An arginine on the face of a helix, one turn from an aspartate, marks the binding site on the anti-anti-sigma regulatory factor from Actinomycetes. Beside this charged pair lies a leucine-rich patch, rimmed by further arginines and by glutamates.

The target sequence was MPADPTERSEAHAGKPALVMVLDEPLDLPALCAHLRRRLVETDAVQVICDVRRLTHPSTTTLDALARLQLTARRLGCRLWLHHPHPRLRALLELAGLSEVIPSKPP

The starting design, a two-helix minibinder of 73 residues, was MKKEEKKELALELLSIILKANSEVIEKFADAYEMLRSKDLSKEEKKKIKKKLKKKVKRLRKSLKGVREILLED

Predicted starting complex, target first:
Amino acid sequence: MPADPTERSEAHAGKPALVMVLDEPLDLPALCAHLRRRLVETDAVQVICDVRRLTHPSTTTLDALARLQLTARRLGCRLWLHHPHPRLRALLELAGLSEVIPSKPP
Amino acid sequence: MKKEEKKELALELLSIILKANSEVIEKFADAYEMLRSKDLSKEEKKKIKKKLKKKVKRLRKSLKGVREILLED
Repeated sequence: MPADPTERSEAHAGKPALVMVLDEPLDLPALCAHLRRRLVETDAVQVICDVRRLTHPSTTTLDALARLQLTARRLGCRLWLHHPHPRLRALLELAGLSEVIPSKPP
Repeated sequence: MKKEEKKELALELLSIILKANSEVIEKFADAYEMLRSKDLSKEEKKKIKKKLKKKVKRLRKSLKGVREILLED
């Protein structure tokens, strides 16, 4: 039987790390629902939240990210921030939440 | 209290503390970004760090219990 070309396209599904690109405004219920669906489908053990588009983060941003982080942990997954804006890093550090909502190492 | 109820309570407390301190935290985030810039002299940075240290310590103290609960397995 010849190899099915569609078998190659399936390779980008089911990897252990899930990437979510976050943009303002953060819709926490939608993000949590998306996370639950994708984790069931992929058995991922890490969620990488690309946050480079969060250029005006506030304490409301911290609140949403903390809740998203807890949702990921309840699903057996570790959440990492990727490319946090300097202001987001400052907010996390000032609040002492850098360990609760960790950034992915370079 | 059940582990999950404890974490829900910690998140609610986090929201309250962040909301109660939002203006102070955000103003200090601006200052913190300035400390990482090259626009300030060493003396200006030292003055800003001194003002920030006390308030940051108090904020982190108020969040210590919340942070510990959220980090538990």

All structures and outcomes here were predicted by a structural model and, though plausible, remain untested.

The first variant combined Ser15→Gln, Phe28→Tyr and Glu72→Gln. Binder Ser15 had hydrogen-bonded to that charged pair, target Asp63 and Arg67, while Phe28 lay against target Leu94 and Glu72 made a backbone hydrogen bond with target Arg73. Predicted affinity was essentially unchanged, and the starting design was kept. Gln15 still reached both partners, and the other two positions retained their contacts.

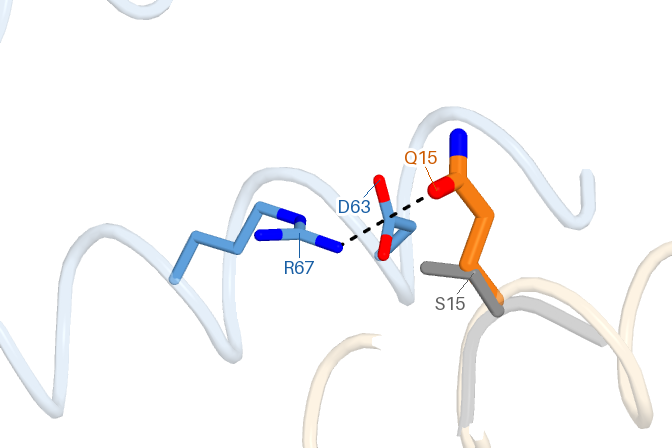
Ser15→Gln beside target Asp63 and Arg67, with the old side chain gray, the new one orange and the target's residues blue. Throughout, dashed lines are the polar contacts of just the one model drawn; a bond that most other predictions lack is treated as absent in the text.

Glu4→His, Arg60→Leu and Arg67→Ser came next. Binder Glu4 and Arg67 had formed salt bridges with target Arg74 and Glu99, and Arg60 had bonded to the backbone of target Glu93 while touching Gly96. The variant was predicted to weaken binding greatly. It could not be placed reliably on the target, perhaps because several polar anchors went at once.

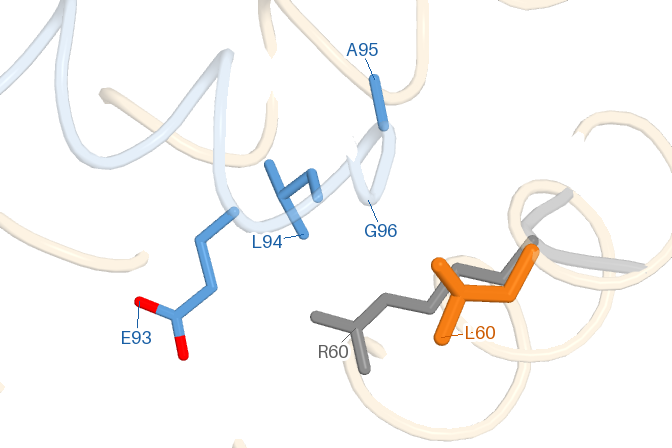
Arg60→Leu, overlaid on the earlier pose, near target Glu93, Leu94, Ala95 and Gly96.

Leu14→Phe and Leu59→Val altered one leucine that rested on target Leu97 and another that grazed target Leu94 and Ala95. Predicted affinity was far lower. Phe14 added contact with target Ala66, but Val59 had no stable partner, and the end of the binder's second helix lost some packing on target Glu99 and Val100. The bulky ring may have shifted the binder, though the shorter valine could also have contributed.

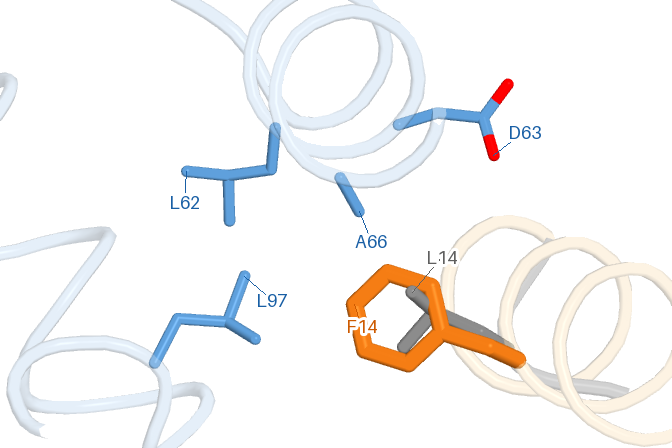
Leu14→Phe among target Leu62, Asp63, Ala66 and Leu97.

Glu8→Arg reversed a charge paired with target Arg74, while Tyr32→Phe removed the hydroxyl from a residue that touched target Ala90 and hydrogen-bonded to Glu93. Together they were predicted to destabilize the complex severely, and no dependable pose emerged. Repulsion between the new arginine and target Arg74 was a plausible cause.

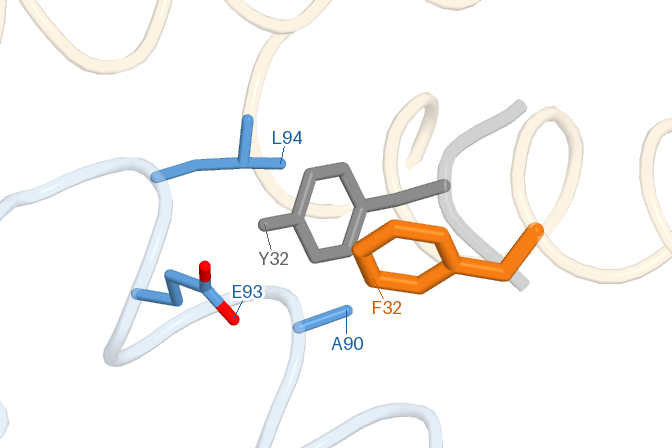
Tyr32→Phe, superimposed on the earlier pose, with target Ala90, Glu93 and Leu94.

The next variant carried Glu43→Lys, Val56→Arg and Glu72→Gln. On the binder's second helix, Glu43 had no lasting target contact and Val56 touched target Leu94; Glu72 held its backbone bond with target Arg73. Predicted affinity was higher, and this became the best design so far. Arg56 kept the Leu94 contact and added a salt bridge with target Glu93, while binder Leu59 settled against target Ala95. Arginine offers both a nonpolar stem and a charged tip, which probably suited this edge of the patch, although its effect was not isolated.

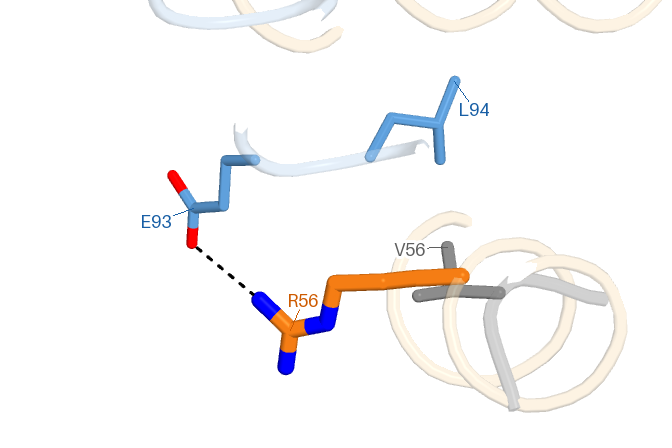
Val56→Arg next to target Glu93 and Leu94.

Leu11→Phe, Leu14→Arg and Ala29→Glu then changed the binder's first helix. Leu11 had nestled among target Ala66, Arg67 and Leu70, and the other two had met target Leu97 and Leu91, respectively. The set was predicted to be very harmful, leaving the binding mode uncertain. Placing charges against leucines was likely costly, and the phenylalanine may have added crowding.

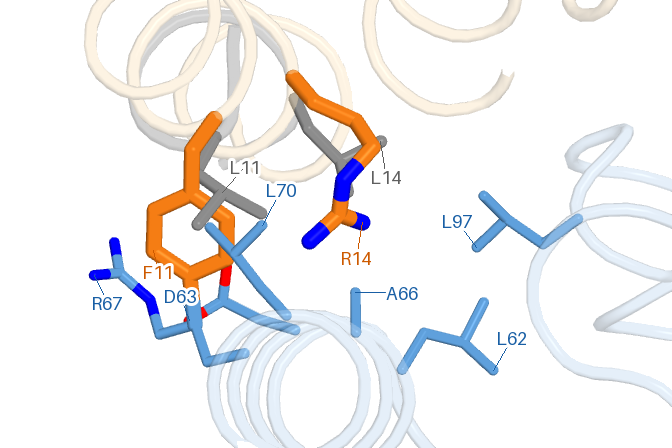
Leu11→Phe and Leu14→Arg with target Ala66, Arg67, Leu70 and Leu97.

Glu26→Arg, Tyr32→His and Gln72→Met replaced residues in contact with target Ser58, Ala90 and Arg73, respectively. They were predicted to be harmless but were not retained. Arg26 lost touch with the target, His32 still lay on Ala90, and the backbone bond at binder position 72 survived, apparently indifferent to the side chain.

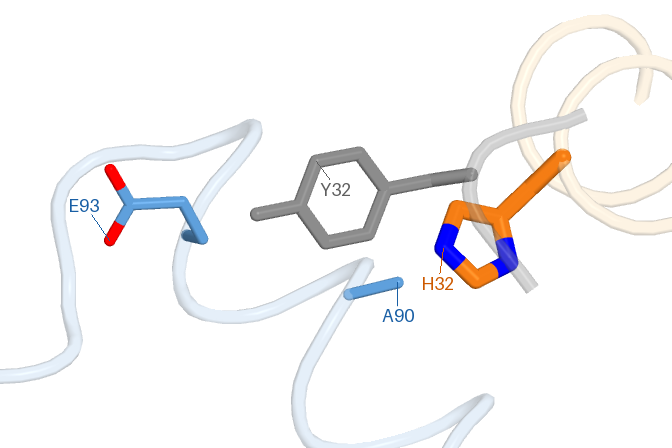
Tyr32→His beside target Ala90 and Glu93.

Ser15→Arg and Phe28→Tyr revisited the serine bonded to target Asp63 and Arg67 and the ring on target Leu94. This pair was predicted to strengthen binding and was carried forward. Arg15 formed a salt bridge with Asp63, despite the nearby positive charge of target Arg67, and Tyr28 stayed on Leu94. Since the tyrosine had appeared earlier in a neutral variant, position 15 seemed the likelier source of the gain.

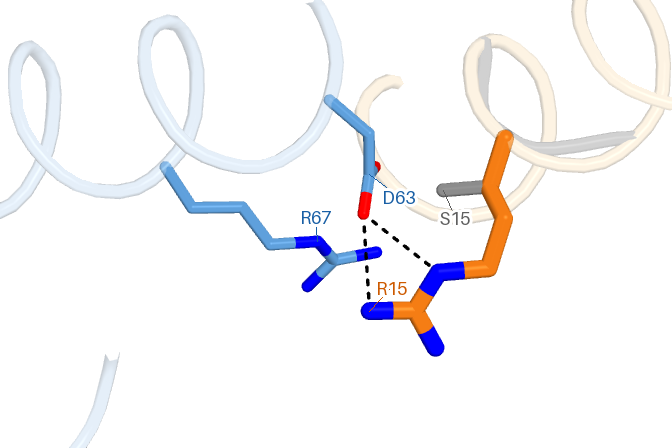
Ser15→Arg facing target Asp63 and Arg67.

Arg15→Asn and Glu33→Asp shortened the residues bridging to target Asp63 and Arg87, and Leu71→Met changed one lying against target Glu99 and Val100. Predicted affinity was lower. Asp33 and Met71 preserved their contacts, whereas Asn15 touched Asp63 without a salt bridge. Its shorter reach may have mattered, but the other mutations could not be excluded.

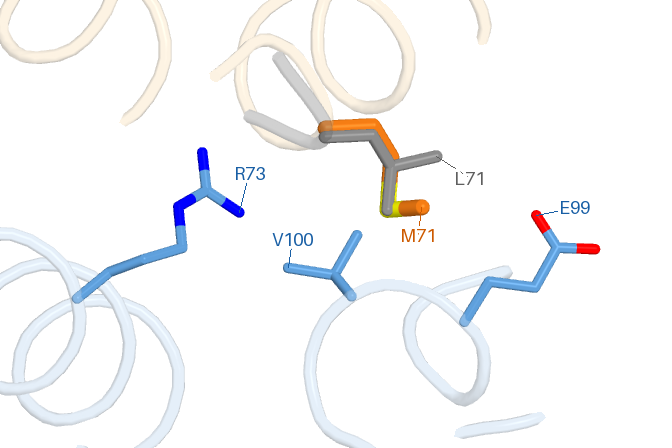
Leu71→Met near target Arg73, Glu99 and Val100.

Another variant joined Lys7→Gln, Arg15→Gln and Lys19→Asn. Binder Lys7 had rested on target Leu70 near the like charge of Arg73, Arg15 had paired with target Asp63, and Lys19 had no regular partner. Predicted affinity hardly moved, and the best design so far stood. Gln7 and Asn19 hydrogen-bonded to target Arg74 and Thr59, while salt bridges from binder positions 4, 12 and 15 disappeared. Either gains offset losses, or Gln15, still against Asp63, served about as well as arginine.

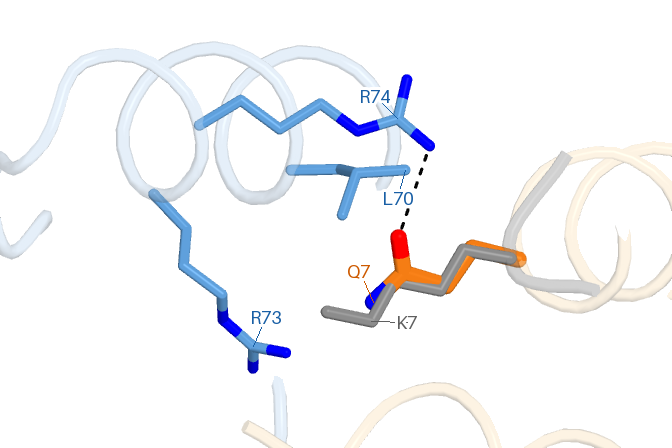
Lys7→Gln with target Leu70, Arg73 and Arg74.

Arg15→Gln, at the Asp63 salt bridge, was then combined with Leu59→Met and Arg60→Gln. Binder Leu59 had touched target Leu94, and Arg60 had met target Gly96 and held Glu93 by both charge and backbone. These mutations were predicted to stabilize the complex, and all were adopted. Gln15 and Met59 stayed against the same neighbours, and Gln60 kept the backbone bond and the Gly96 contact. Salt bridges were lost and none gained, so the contacts did not explain the improvement.

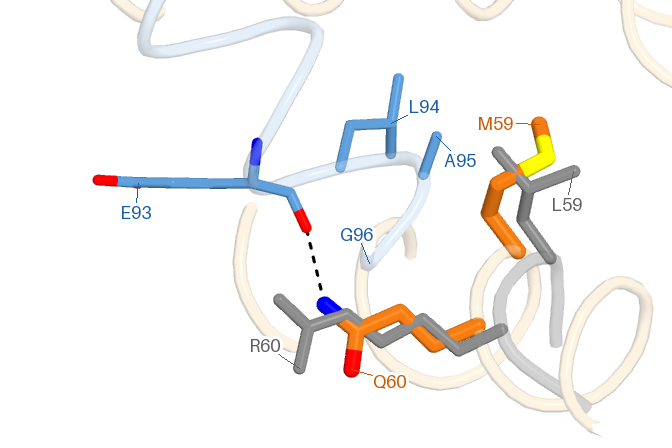
Arg60→Gln and Leu59→Met along target Glu93, Leu94, Ala95 and Gly96.

Glu12→Lys, Gln15→Gly and Met59→Ile affected a residue that only brushed target Arg67 and two that sat against target Asp63 and Leu94. The combination was predicted to weaken binding. Lys12 remained marginal and Ile59 still met Leu94, but Gly15 scarcely reached Asp63. Glycine also favors helices poorly, and the β-branched isoleucine may have fitted less well than flexible methionine.

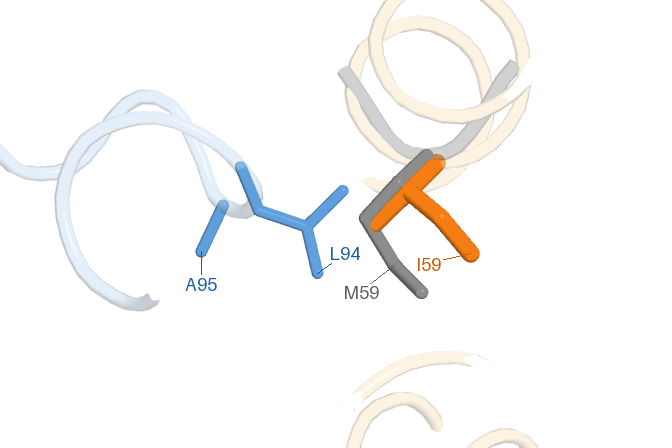
Met59→Ile beside target Leu94 and Ala95.

Ile25→Val, Glu33→Ala and Gly65→Asp followed. Binder Ile25 had lain among target Thr59, Leu91 and Leu94, Glu33 had paired with target Arg87, and Gly65 had no persistent contact. The changes were predicted to be harmless, though none was kept. Val25 reached the same residues, while Ala33 gave up the salt bridge, which therefore appeared dispensable.

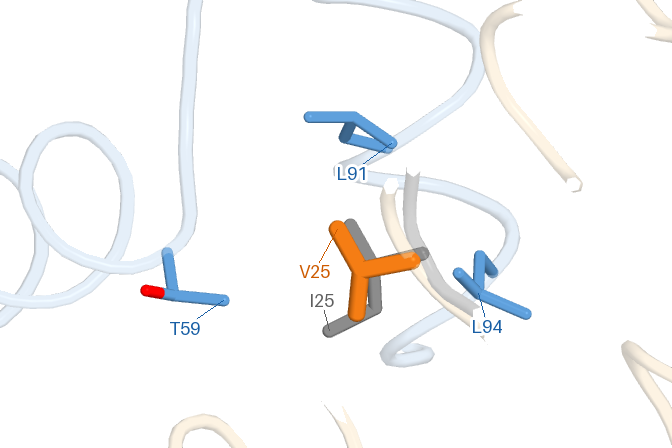
Ile25→Val among target Thr59, Leu91 and Leu94.

Glu12→Leu, Asp30→Glu and Arg36→Met changed, in turn, a glancing contact with target Arg67, a salt bridge with target Arg87, and a contact with target Pro86 near Arg89. Predicted affinity stayed level, so the best design so far remained. Leu12 and Glu30 only skimmed their partners and Met36 had none, suggesting that these rim contacts contributed little.

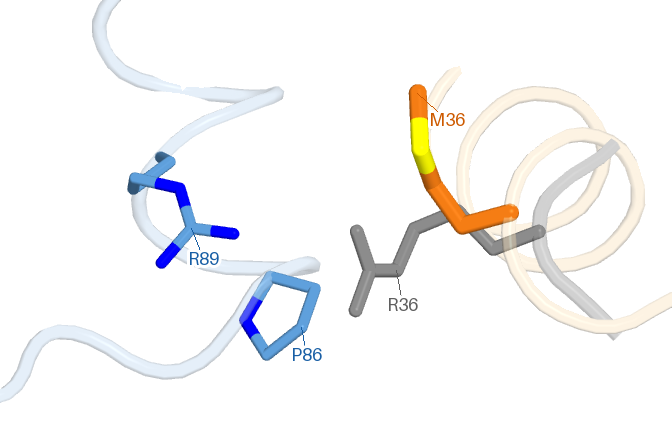
Arg36→Met near target Pro86 and Arg89.

Glu4→Arg, Leu14→Gln and Arg67→Lys replaced the binder's partners for target Arg74, Leu97 and Glu99, respectively. The variant was predicted to destabilize the complex. Lys67 kept its salt bridge and Gln14 still met Leu97, but Arg4 brought a like charge up to target Arg74, whose bridge to binder Glu8 also broke. Repulsion and a polar group on the leucine patch were both plausible causes.

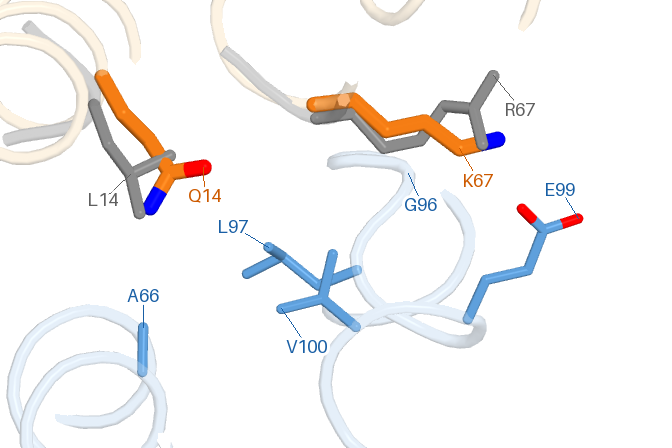
Arg67→Lys and Leu14→Gln with target Ala66, Gly96, Leu97, Glu99 and Val100.

Leu18→Ala trimmed a side chain seated on target Thr59 and Leu62, while Glu26→Leu and Glu33→Gln removed charges paired with target Arg87. Predicted affinity was much lower, and the model found no convincing placement. Both salt bridges had been lost harmlessly in the Glu33→Ala variant, so the missing leucine was the stronger suspect.

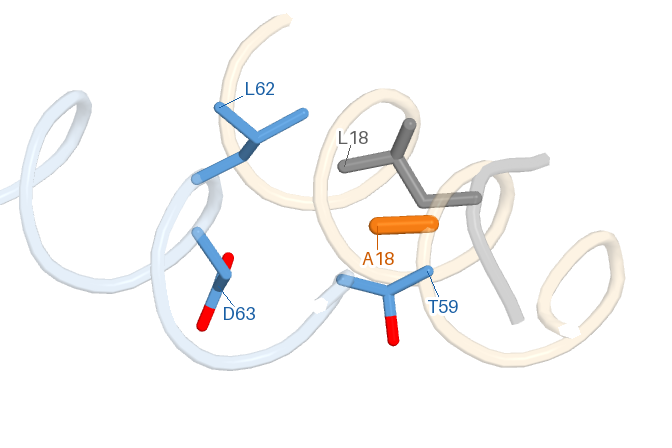
Leu18→Ala, overlaid on the earlier pose, with target Thr59, Leu62 and Asp63.

Glu8→Gln neutralized a partner of target Arg74, and Leu70→Thr and Leu71→Ala shrank the binder leucines covering target Val100 and, for Leu71, Glu99. These mutations were predicted to weaken binding sharply. No trustworthy pose was obtained, and the loss of charge pairing, of nonpolar packing or of both could have been responsible.

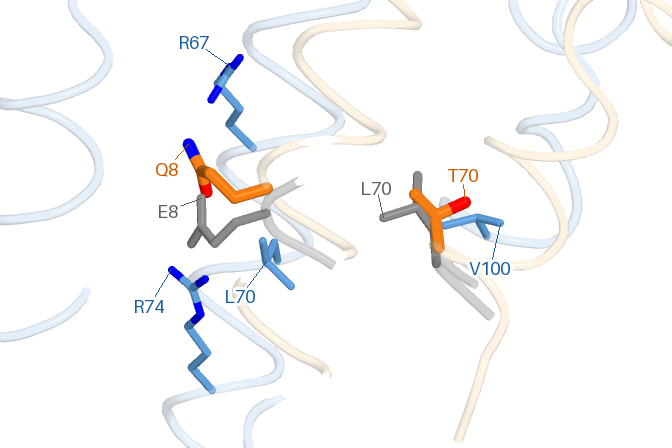
Glu8→Gln and Leu70→Thr with target Arg67, Leu70, Arg74 and Val100.

The best design overall was the variant that introduced Met59 and Gln60. It differed from the start by Ser15→Gln, Phe28→Tyr, Glu43→Lys, Val56→Arg, Leu59→Met, Arg60→Gln and Glu72→Gln, and its predicted affinity was far higher, with a confidently modelled interface.

Its sequence was MKKEEKKELALELLQIILKANSEVIEKYADAYEMLRSKDLSKKEKKKIKKKLKKKRKRMQKSLKGVREILLQD

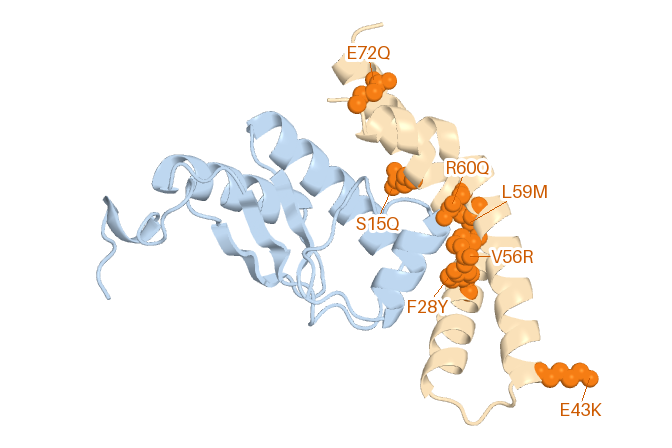
The final complex, with the target pale blue, the binder pale orange and the side chains that differ from the start as orange spheres.

The predictions favored a nonpolar core of binder leucines at 11, 14 and 18, covering target Leu62, Ala66, Leu70 and Leu97, with leucines at 70 and 71 over target Val100. Around target Leu94 they favored isoleucine or valine at 25, an aromatic ring at 28, arginine at 56 and methionine at 59. The preferred polar contacts were glutamates at 4 and 8 for target Arg74, glutamine or arginine at 15 for target Asp63, a hydrogen-bond donor at 60 for the backbone of target Glu93, and arginine at 67 for target Glu99. Binder positions 12, 26, 30, 33, 36 and 72 each tolerated some change. Because mutations came in groups, these assignments remain inferences, but the predictions disfavored positive charge facing target Arg74, bulky or polar replacements at 14, small side chains at 15, 18, 70 and 71, and β-branching at 59.